# Design review: an antibody Fv against a helix-hairpin-helix protein

The target is a helix-hairpin-helix domain-containing protein from Gammaproteobacteria.

Target sequence: MTLSLGALAATVNINAADAETLSKELKGIGPVKAAAIVEYRKHHGAFSSPDQLTQVEGIGVKLLELNRARIVVREQE

Starting Fv, with VH and VL each numbered sequentially: VH: QVQLQESGPGLVKPSETLSLTCTVSGSSFSNSFFHWVRQPPGKGLEGLGVIMPSASEYYNSALMSRVTISKDNSKSQVSLKMSSLTAADTAVYYCARVSVYDEIFVWGQGTTVTVSS VL: DIQMTQSPSSLSASLGDRVTISCSASQGEYKYFNWYQQKPDGTVKLLIYYASNLASGVPSRFSGSGSGTDYTLTISSLQPEDIATYYCQQWSVYSSTFGGGTKLEIK

Co-folded model of the target and the binder:
């Protein structure tokens, strides 16, 4: 009994995922907020850290913290 | 409270280009999504396209060859252009706005466009 | 392409009746679903958003239900002011698709 649930948890790359994937995978992020994430990175450049998600209008610290464990800004190896 | 007001010509001729403007007040403009929707007489509502805060555009595939949506953040205006008009383009045209905060459409009052010789 | 089938296309009912209008999408999970009322003057009013949430200022006799591809608008007790055409809408930030409408009349 050594397999942890954390090892099976989905992560989402907020620099690569499309709006549909973002809205499916991120809690409290619906179609409009997901599209806002995609639009933000198109015009301001890639997120360098998960903390920058709060720069997206409509996404505050509460939504960031709700999702922090599942957010990555680059692919895991 | 956001308000949207469509404006443009009431009567246009076939084969010409329709130009409509939606002026937005009472809310932040640059961070909103804007839809154009029309309703021909006695028929249902039809989405024409969407412009995003980034100015990226998405169109109804049936109309995309003839429709262009644009915006001007400094004037808080969204524009619709539709080329090659026919009588089938006679309709009431609406703009609508979606906010990232409440994710609800706020509709303009509509403007009637008649395409006739 | 997504298609919205709304039924019935017209409906006649008596005051106080429970009225049900249905809408079915060919595809549609993970999209927003709204109901609208259009009065004879052309004004479009949001009734229900997110399938079941009552919009501000809308009487509680209106309700929405459904998920996935099948949705229902219900008027629990029909009132004279409910004479209108009702539309369903499925939307994302990339597009908006509407049902064909249901014209509601009072007997």
């Amino acid at each position: 009994m050594t397999l942890s649930l954390g090892a099976l948890a989905a992560t989402v790359n907020i620099n690569a995922a499309d709006a549909e994937t973002l809205s499916k995978e991120l809690k409290g992020i619906g179609p409009v907020k997901a599209a806002a994430i995609v639009e933000y990175r198109k015009h301001h450049g890639a997120f360098s850290s998960p903390d920058q998600l709060t720069q997206v209008e409509g996404i505050g610290v509460k939504l960031l913290e709700l999702n922090r464990a599942r957010i990555v800004v680059r692919e895991q190896e | 409270q956001v308000q949207l007001q469509e404006s443009g010509p009431g009567l246009v001729k076939p084969s010409e280009t329709l130009s409509l403007t939606c002026t937005v007040s009472g809310s932040s403009f640059s961070n909103s999504f804007f839809h154009w929707v029309r309703q021909p007489p006695g028929k249902g509502l039809e989405g024409l396209g969407v412009i995003m805060p980034s100015a990226s555009e998405y169109y109804n595939s049936a109309l995309m060859s003839r429709v262009t949506i644009s915006k001007d953040n400094s004037k808080s205006q969204v524009s619709l252009k539709m080329s090659s008009l026919t009588a089938a383009d006679t309709a009431v045209y609406y703009c609508a706005r979606v906010s990232v905060y409440d994710e609800i459409f706020v509709w303009g009052q509509g403007t009637t466009v008649t395409v006739s010789s | 392409d997504i298609q919205m089938t709304q039924s019935p296309s017209s409906l006649s009912a008596s005051l106080g009746d429970r009225v049900t209008i249905s809408c079915s999408a060919s595809q549609g999970e993970y999209k927003y679903f709204n109901w609208y009322q259009q009065k004879p003057d052309g004004t479009v009013k949001l009734l229900i958003y997110y399938a079941s949430n009552l919009a501000s200022g809308v009487p509680s006799r209106f309700s929405g239900s459904g998920s996935g591809t099948d949705y229902t608008l219900t008027i629990s007790s029909l009132q004279p002011e409910d004479i209108a055409t009702y539309y369903c809408q499925q939307w994302s930030v990339y597009s908006s698709t509407f049902g064909g409408g249901t014209k509601l009349e009072i007997k």

No experiment stands behind the structures or binding outcomes described here; all are computed predictions.

1. For the variant with VL tyrosine 30 to arginine and VL tyrosine 94 to isoleucine, the predicted strength of binding shrinks. VL Tyr30 originally rests against target Lys24, while VL Tyr94 grazes target Ala19. The candidate cannot be placed reliably on the target. An arginine beside a lysine may bring charge repulsion, though either change could be responsible. The starting design stays.

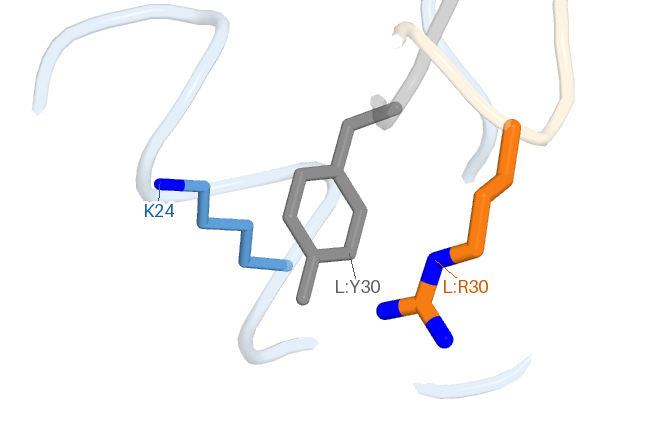
VL tyrosine 30 to arginine beside target Lys24, overlaid on the earlier pose, with the old side chain gray, the new one orange and the target blue. Only one of the repeated predictions is pictured each time, with dashes for its possible hydrogen bonds; a bond that most other predictions lack is treated as absent in the text.

2. Under VH asparagine 31 to serine and VH serine 54 to asparagine, the predicted affinity hardly moves. The shorter VH Ser31 gives up a hydrogen bond to target Glu57, while VH Asn54 preserves one to target Glu39. New hydrogen bonds elsewhere, including those from VH Glu103 to the backbone of target Gly30 and Val32, may offset the loss. Neither change is kept.

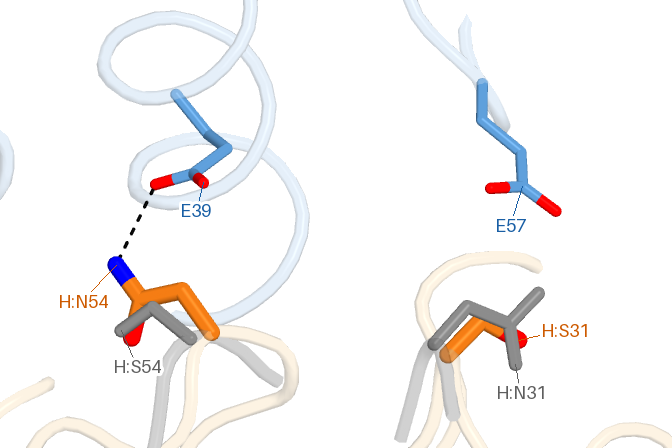
VH serine 54 to asparagine and asparagine 31 to serine, overlaid on the new pose, with target Glu39 and Glu57.

3. Per the model, binding after VH valine 100 to leucine and VL tyrosine 32 to tryptophan moves downward relative to the starting design. VH Val100 fits against target Val32 and Glu57 and makes a backbone hydrogen bond to target Lys33; VL Tyr32 leans on target Pro31. Both replacements are larger, so crowding is possible, but no dependable pose emerges to show it. The candidate is dropped.

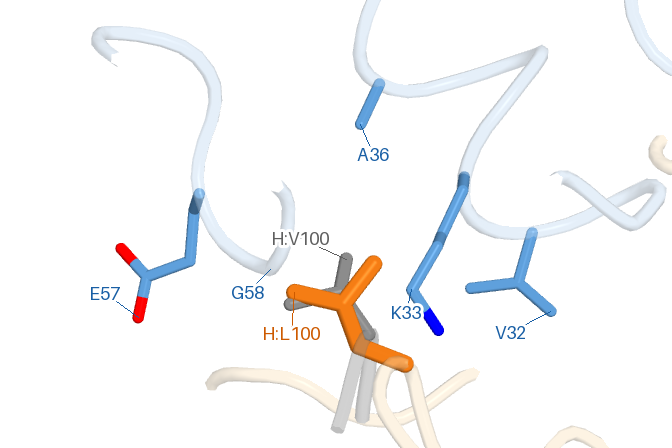
VH valine 100 to leucine among target Val32, Lys33, Ala36, Glu57 and Gly58.

4. With VH phenylalanine 33 to methionine and VL tyrosine 32 to tryptophan, the predicted strength of binding grows greatly. Where tyrosine met only target Pro31, VL Trp32 spreads across target Gly28, Ile29, Gly30 and Pro31 and hydrogen-bonds to the backbone of target Ser23. Glycines leave the main chain exposed, which plausibly suits a broad indole ring with an NH donor. VH Met33 keeps phenylalanine's contact with target Val32 but loses target Ala35. Candidate 3 also carried the tryptophan, so its context matters and neither change earns sole credit. This becomes the best design so far.

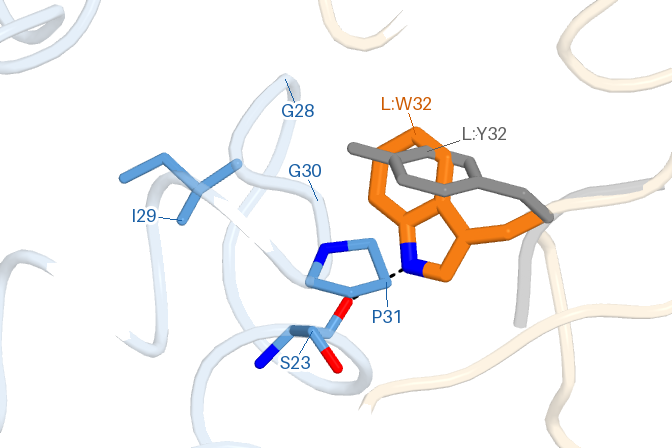
VL tyrosine 32 to tryptophan, overlaid on the new pose, with target Ser23 and Gly28 through Pro31.

5. Under VH tyrosine 101 to isoleucine and VH glutamate 103 to valine, the computed affinity moves sharply downward. VH Tyr101 lies against target Glu57 and Gly58, hydrogen-bonding to the former. VH Glu103 accepts hydrogen bonds from the backbone of target Gly30, Val32 and Lys33 and forms a salt bridge with that lysine. A target helix begins here, and free backbone NH groups at such sites welcome a carboxylate. Hydrocarbon side chains cannot supply these bonds, which may explain why no reliable pose appears. Both changes are discarded.

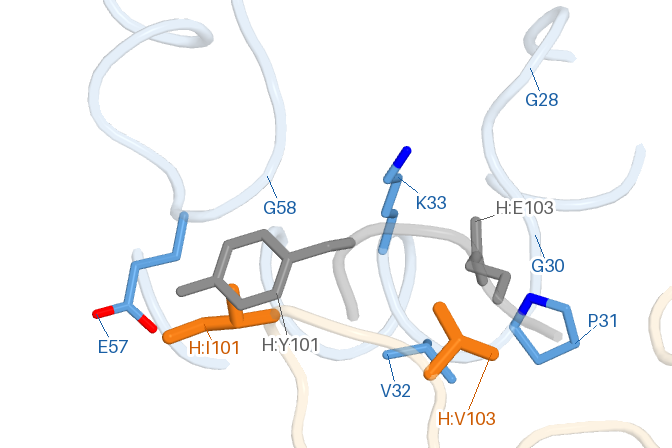
VH glutamate 103 to valine and tyrosine 101 to isoleucine, with target Gly30 through Lys33, Glu57 and Gly58.

6. Modelled binding after VH valine 100 to threonine and VL tryptophan 32 to phenylalanine falls far below that of the best design so far. The new pose is uncertain, leaving only the old contacts as a guide. Threonine brings a hydroxyl to a position that touches nonpolar target Val32, while phenylalanine lacks the NH that bonds to the target Ser23 backbone. Either could be costly, and neither is kept.

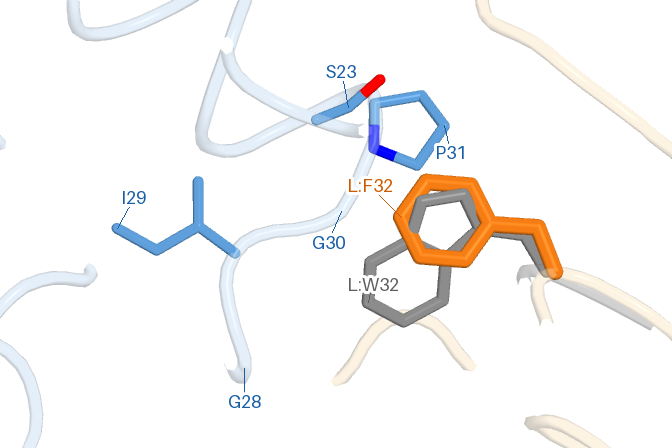
VL tryptophan 32 to phenylalanine, overlaid on the earlier pose, with target Ser23 and Gly28 through Pro31.

7. For the variant with VH glutamate 103 to aspartate and VL lysine 31 to arginine, the expected strength of binding shrinks. VH Asp103 touches target Gly30 and Pro31 but loses glutamate's hydrogen bonds and salt bridge, suggesting that the charge needs enough reach. VL Arg31 meets target Lys24 more fully than lysine did, bringing like charges together, and VL Trp32 loses its bond to target Ser23. The candidate is set aside.

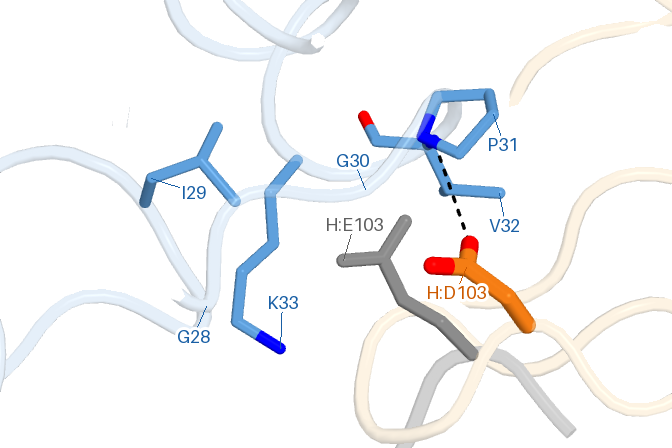
VH glutamate 103 to aspartate beside target Gly28 through Lys33.

8. Under VH aspartate 102 to glutamine and VL tryptophan 32 to leucine, the predicted affinity drops steeply. VL Leu32 retains only target Pro31, losing the glycine-rich loop and the bond to target Ser23. VH Asp102 had skimmed target Lys33, and glutamine finds no lasting partner. The Fv shifts, and VH Ser54 and Ser56 gain hydrogen bonds to target Glu39, apparently too little compensation. Neither change goes forward.

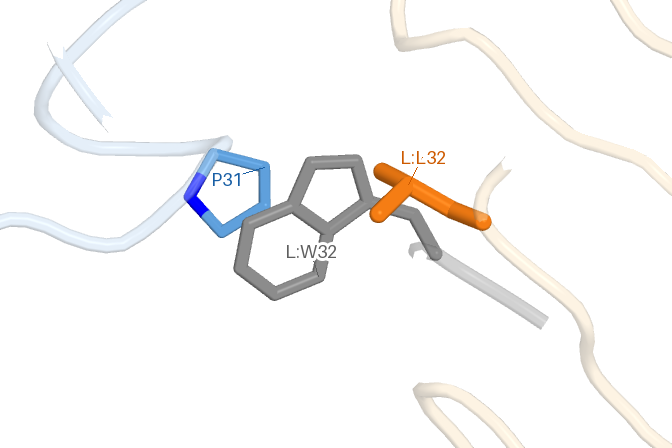
VL tryptophan 32 to leucine, overlaid on the new pose, with target Pro31.

9. Per the model, binding after VH tyrosine 101 to histidine and VL serine 92 to histidine moves neither clearly up nor down. VH His101 keeps the backbone hydrogen bond to target Lys33 but releases target Glu57 and Gly58. VL His92, replacing a serine that brushed target Pro31, hydrogen-bonds to target Glu20, and VL Tyr30 gains a bond to target Ser23. Gains and losses may cancel. The best design so far stands.

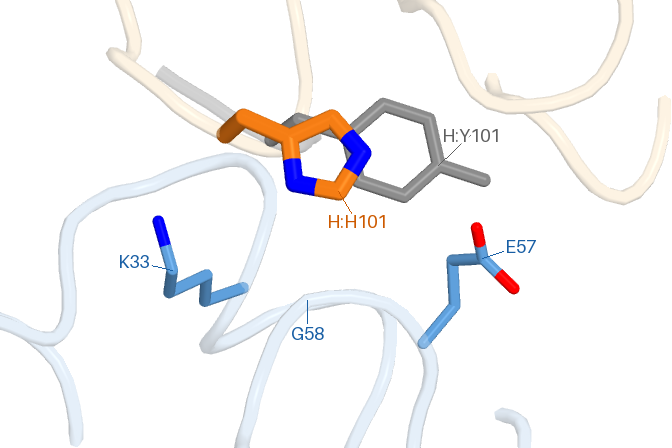
VH tyrosine 101 to histidine with target Lys33, Glu57 and Gly58.

10. With VH tyrosine 101 to leucine and VH glutamate 103 to leucine, the predicted strength of binding shrinks severely. As in candidate 5, no trustworthy pose results. Leucine can reproduce neither tyrosine's hydrogen bond to target Glu57 nor glutamate's bonds at the start of the target helix, so this patch probably needs a polar partner. The pair is rejected.

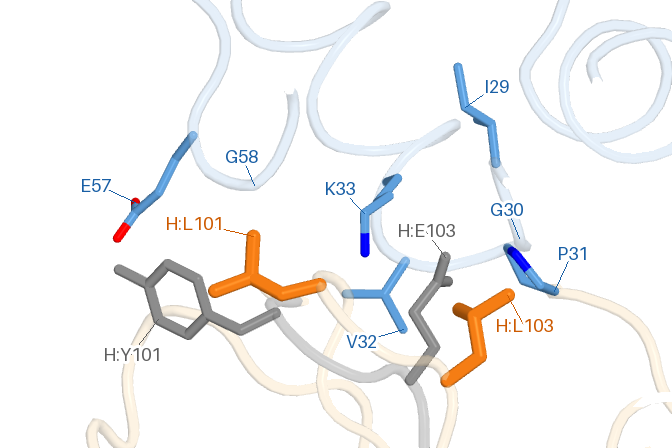
VH glutamate 103 and tyrosine 101, each changed to leucine, overlaid on the earlier pose with target Ile29 through Lys33, Glu57 and Gly58.

11. Under VH serine 54 to leucine and VH tyrosine 101 to phenylalanine, the modelled affinity moves far downward. VH Leu54 turns a faint contact into packing against target Glu39 and His43, with a backbone hydrogen bond to the former. VH Phe101 stays against target Glu57 and Gly58 but lacks the hydroxyl that bonded to the glutamate. Candidate 9 tolerated losing that bond, so it is an incomplete explanation. VL Trp32 also loses its bond to target Ser23 and part of its loop contact, which may contribute. Neither change is kept.

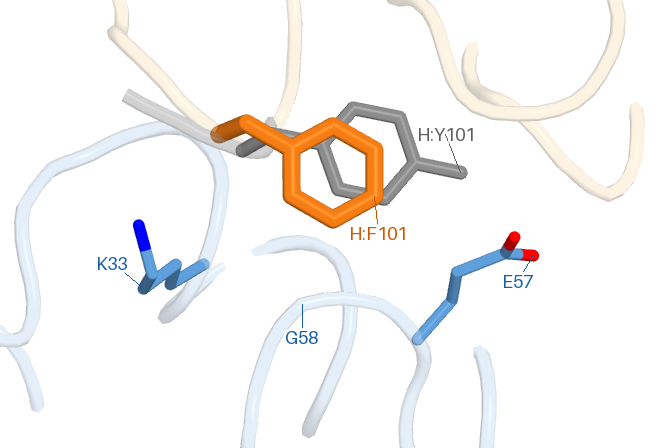
VH tyrosine 101 to phenylalanine with target Lys33, Glu57 and Gly58.

12. Computed binding after VL glutamate 29 to methionine and VL serine 92 to glycine falls sharply relative to the best design so far. The original residues only graze target Lys24 and Pro31, respectively, and the candidate has no reliable placement, so contacts do not explain the loss. Glycine might loosen its own loop, but that is conjecture. Both changes are dropped.

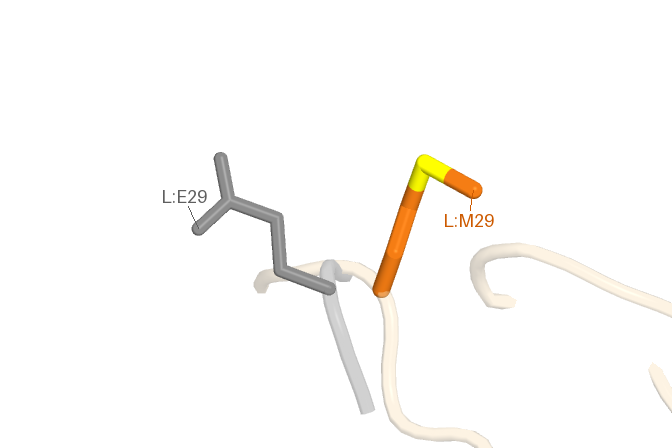
VL glutamate 29 to methionine, overlaid on the earlier pose, with no target residue near enough to draw.

13. For the variant with VH valine 100 to threonine and VL lysine 31 to glycine, the predicted strength of binding shrinks greatly. VH Val100 nestles among target Val32, Lys33 and Glu57, whereas VL Lys31 scarcely reaches target Lys24. The new pose is unresolved. The parallel with candidate 6 suggests that threonine's polarity is unwelcome despite its valine-like shape, although it is never tested alone. The candidate is discarded.

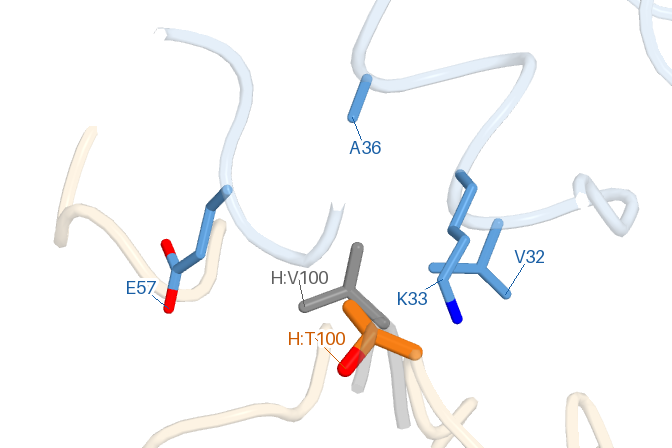
VH valine 100 to threonine among target Val32, Lys33, Ala36 and Glu57.

14. Under VH valine 98 to alanine and VL valine 93 to phenylalanine, the expected affinity moves downward. The smaller VH Ala98 almost loses touch with target Val32. VL Phe93 keeps target Ala19 but trades target Pro31 for Ala35, and VL Trp32 loses its bond to target Ser23. Thinner cover of the proline and valine may outweigh new hydrogen bonds from VH Ser54 and Ser56 to target Glu39. Neither change is retained.

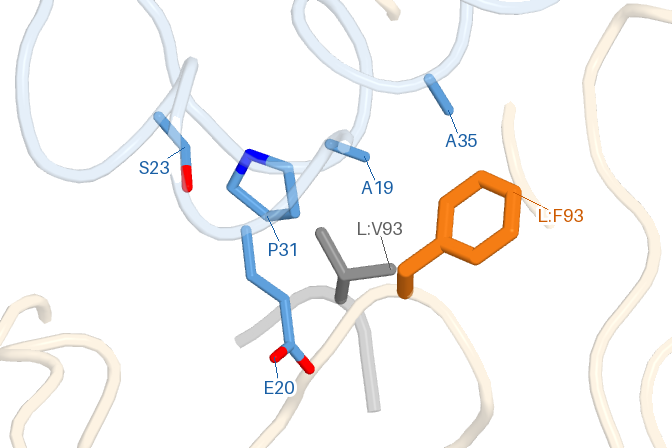
VL valine 93 to phenylalanine with target Ala19, Glu20, Ser23, Pro31 and Ala35.

15. Per the model, binding after VH serine 99 to aspartate and VL glutamate 29 to aspartate moves upward. VH Asp99, like serine, only brushes target Val32, and VL Asp29 gives up a marginal contact with target Lys24. Elsewhere, VL Tyr30 gains a hydrogen bond to target Ser23 while VH Asn31 loses one to target Glu57. These contacts do not clearly explain the gain; an indirect effect on loop shape or electrostatics is possible. Both changes join the best design so far.

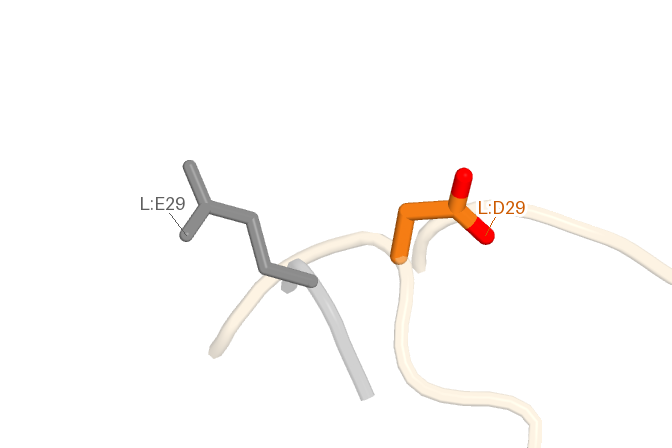
VL glutamate 29 to aspartate, with no target residue near enough to draw.

16. With VH proline 53 to leucine and VL tyrosine 94 to lysine, the predicted strength of binding persists at about the same level. VH Leu53 settles against target Val32 and Ala36, where proline hardly touched. VL Lys94 makes less contact with target Glu20 than tyrosine did, despite its complementary charge. The salt bridge from VH Glu103 to target Lys33 and the bond from VL Tyr30 to target Ser23 disappear, perhaps cancelling the added packing. The changes are not adopted.

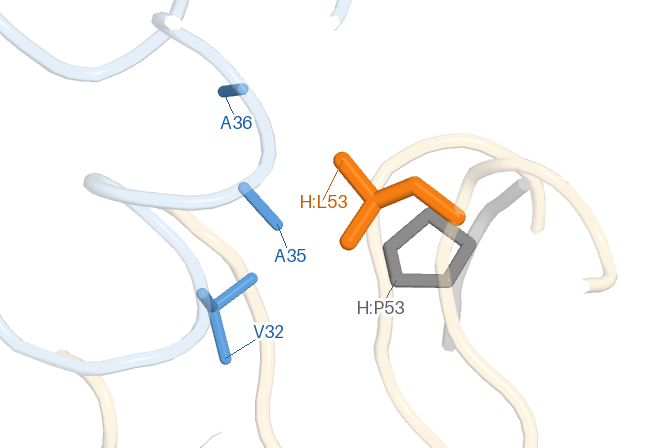
VH proline 53 to leucine with target Val32, Ala35 and Ala36.

17. Under VH valine 98 to leucine and VH glutamate 103 to arginine, the predicted affinity moves steeply downward. No credible pose is found. Arginine cannot accept glutamate's hydrogen bonds from the target backbone and would likely repel target Lys33, while VH Leu98 may crowd target Val32 where valine fitted. Neither change is kept.

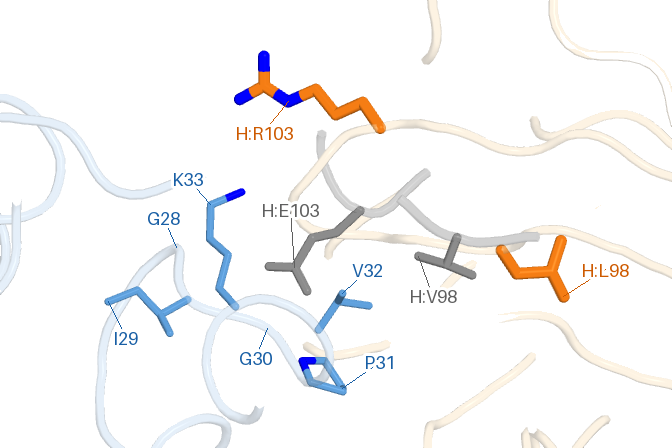
VH glutamate 103 to arginine and valine 98 to leucine, overlaid on the earlier pose, with target Gly28 through Lys33.

The best design overall is candidate 15, which differs from the start by VH Met33, VH Asp99, VL Asp29 and VL Trp32. It is predicted to bind far better than the starting Fv, with moderate confidence in the modelled interface.

Final sequence: VH: QVQLQESGPGLVKPSETLSLTCTVSGSSFSNSMFHWVRQPPGKGLEGLGVIMPSASEYYNSALMSRVTISKDNSKSQVSLKMSSLTAADTAVYYCARVDVYDEIFVWGQGTTVTVSS VL: DIQMTQSPSSLSASLGDRVTISCSASQGDYKWFNWYQQKPDGTVKLLIYYASNLASGVPSRFSGSGSGTDYTLTISSLQPEDIATYYCQQWSVYSSTFGGGTKLEIK

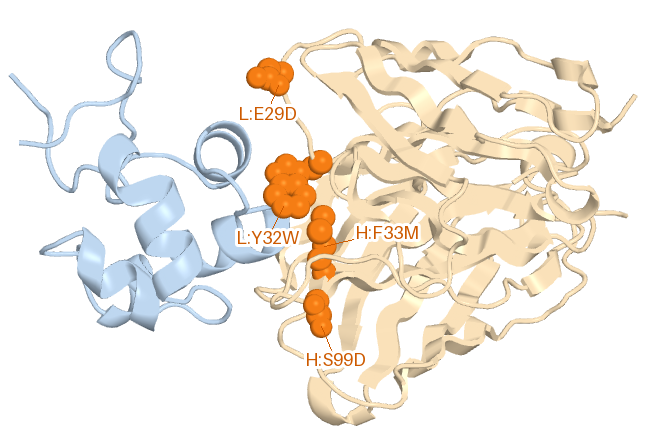
The final complex, with the target pale blue, the binder pale orange and side chains that differ from the start as orange spheres.

The predictions favor a binder centered on target Gly28 through Lys33, where a glycine-rich loop enters a helix. At VL 32 they favor tryptophan, broad enough to cover the loop and able to bond to the target Ser23 backbone. At VH 103 they favor glutamate, long enough to reach the backbone at the helix start. Target Pro31 and Val32 take nonpolar cover from VH Met33, Val98 and Val100 and from VL Trp91 and Val93. VH Tyr101 extends the interface to target Glu57, although histidine is tolerated there alongside VL His92. At the edge, VH Asp99 and VL Asp29 are favored as a pair, for unclear reasons.

The predictions argue against smaller side chains at VL 32, shorter, nonpolar or positive ones at VH 103, and larger or polar ones at VH 100. Extra contacts around target Glu39 do not appear to make up for a disturbed center. Because every candidate carries two changes, each preference at a single position remains an inference.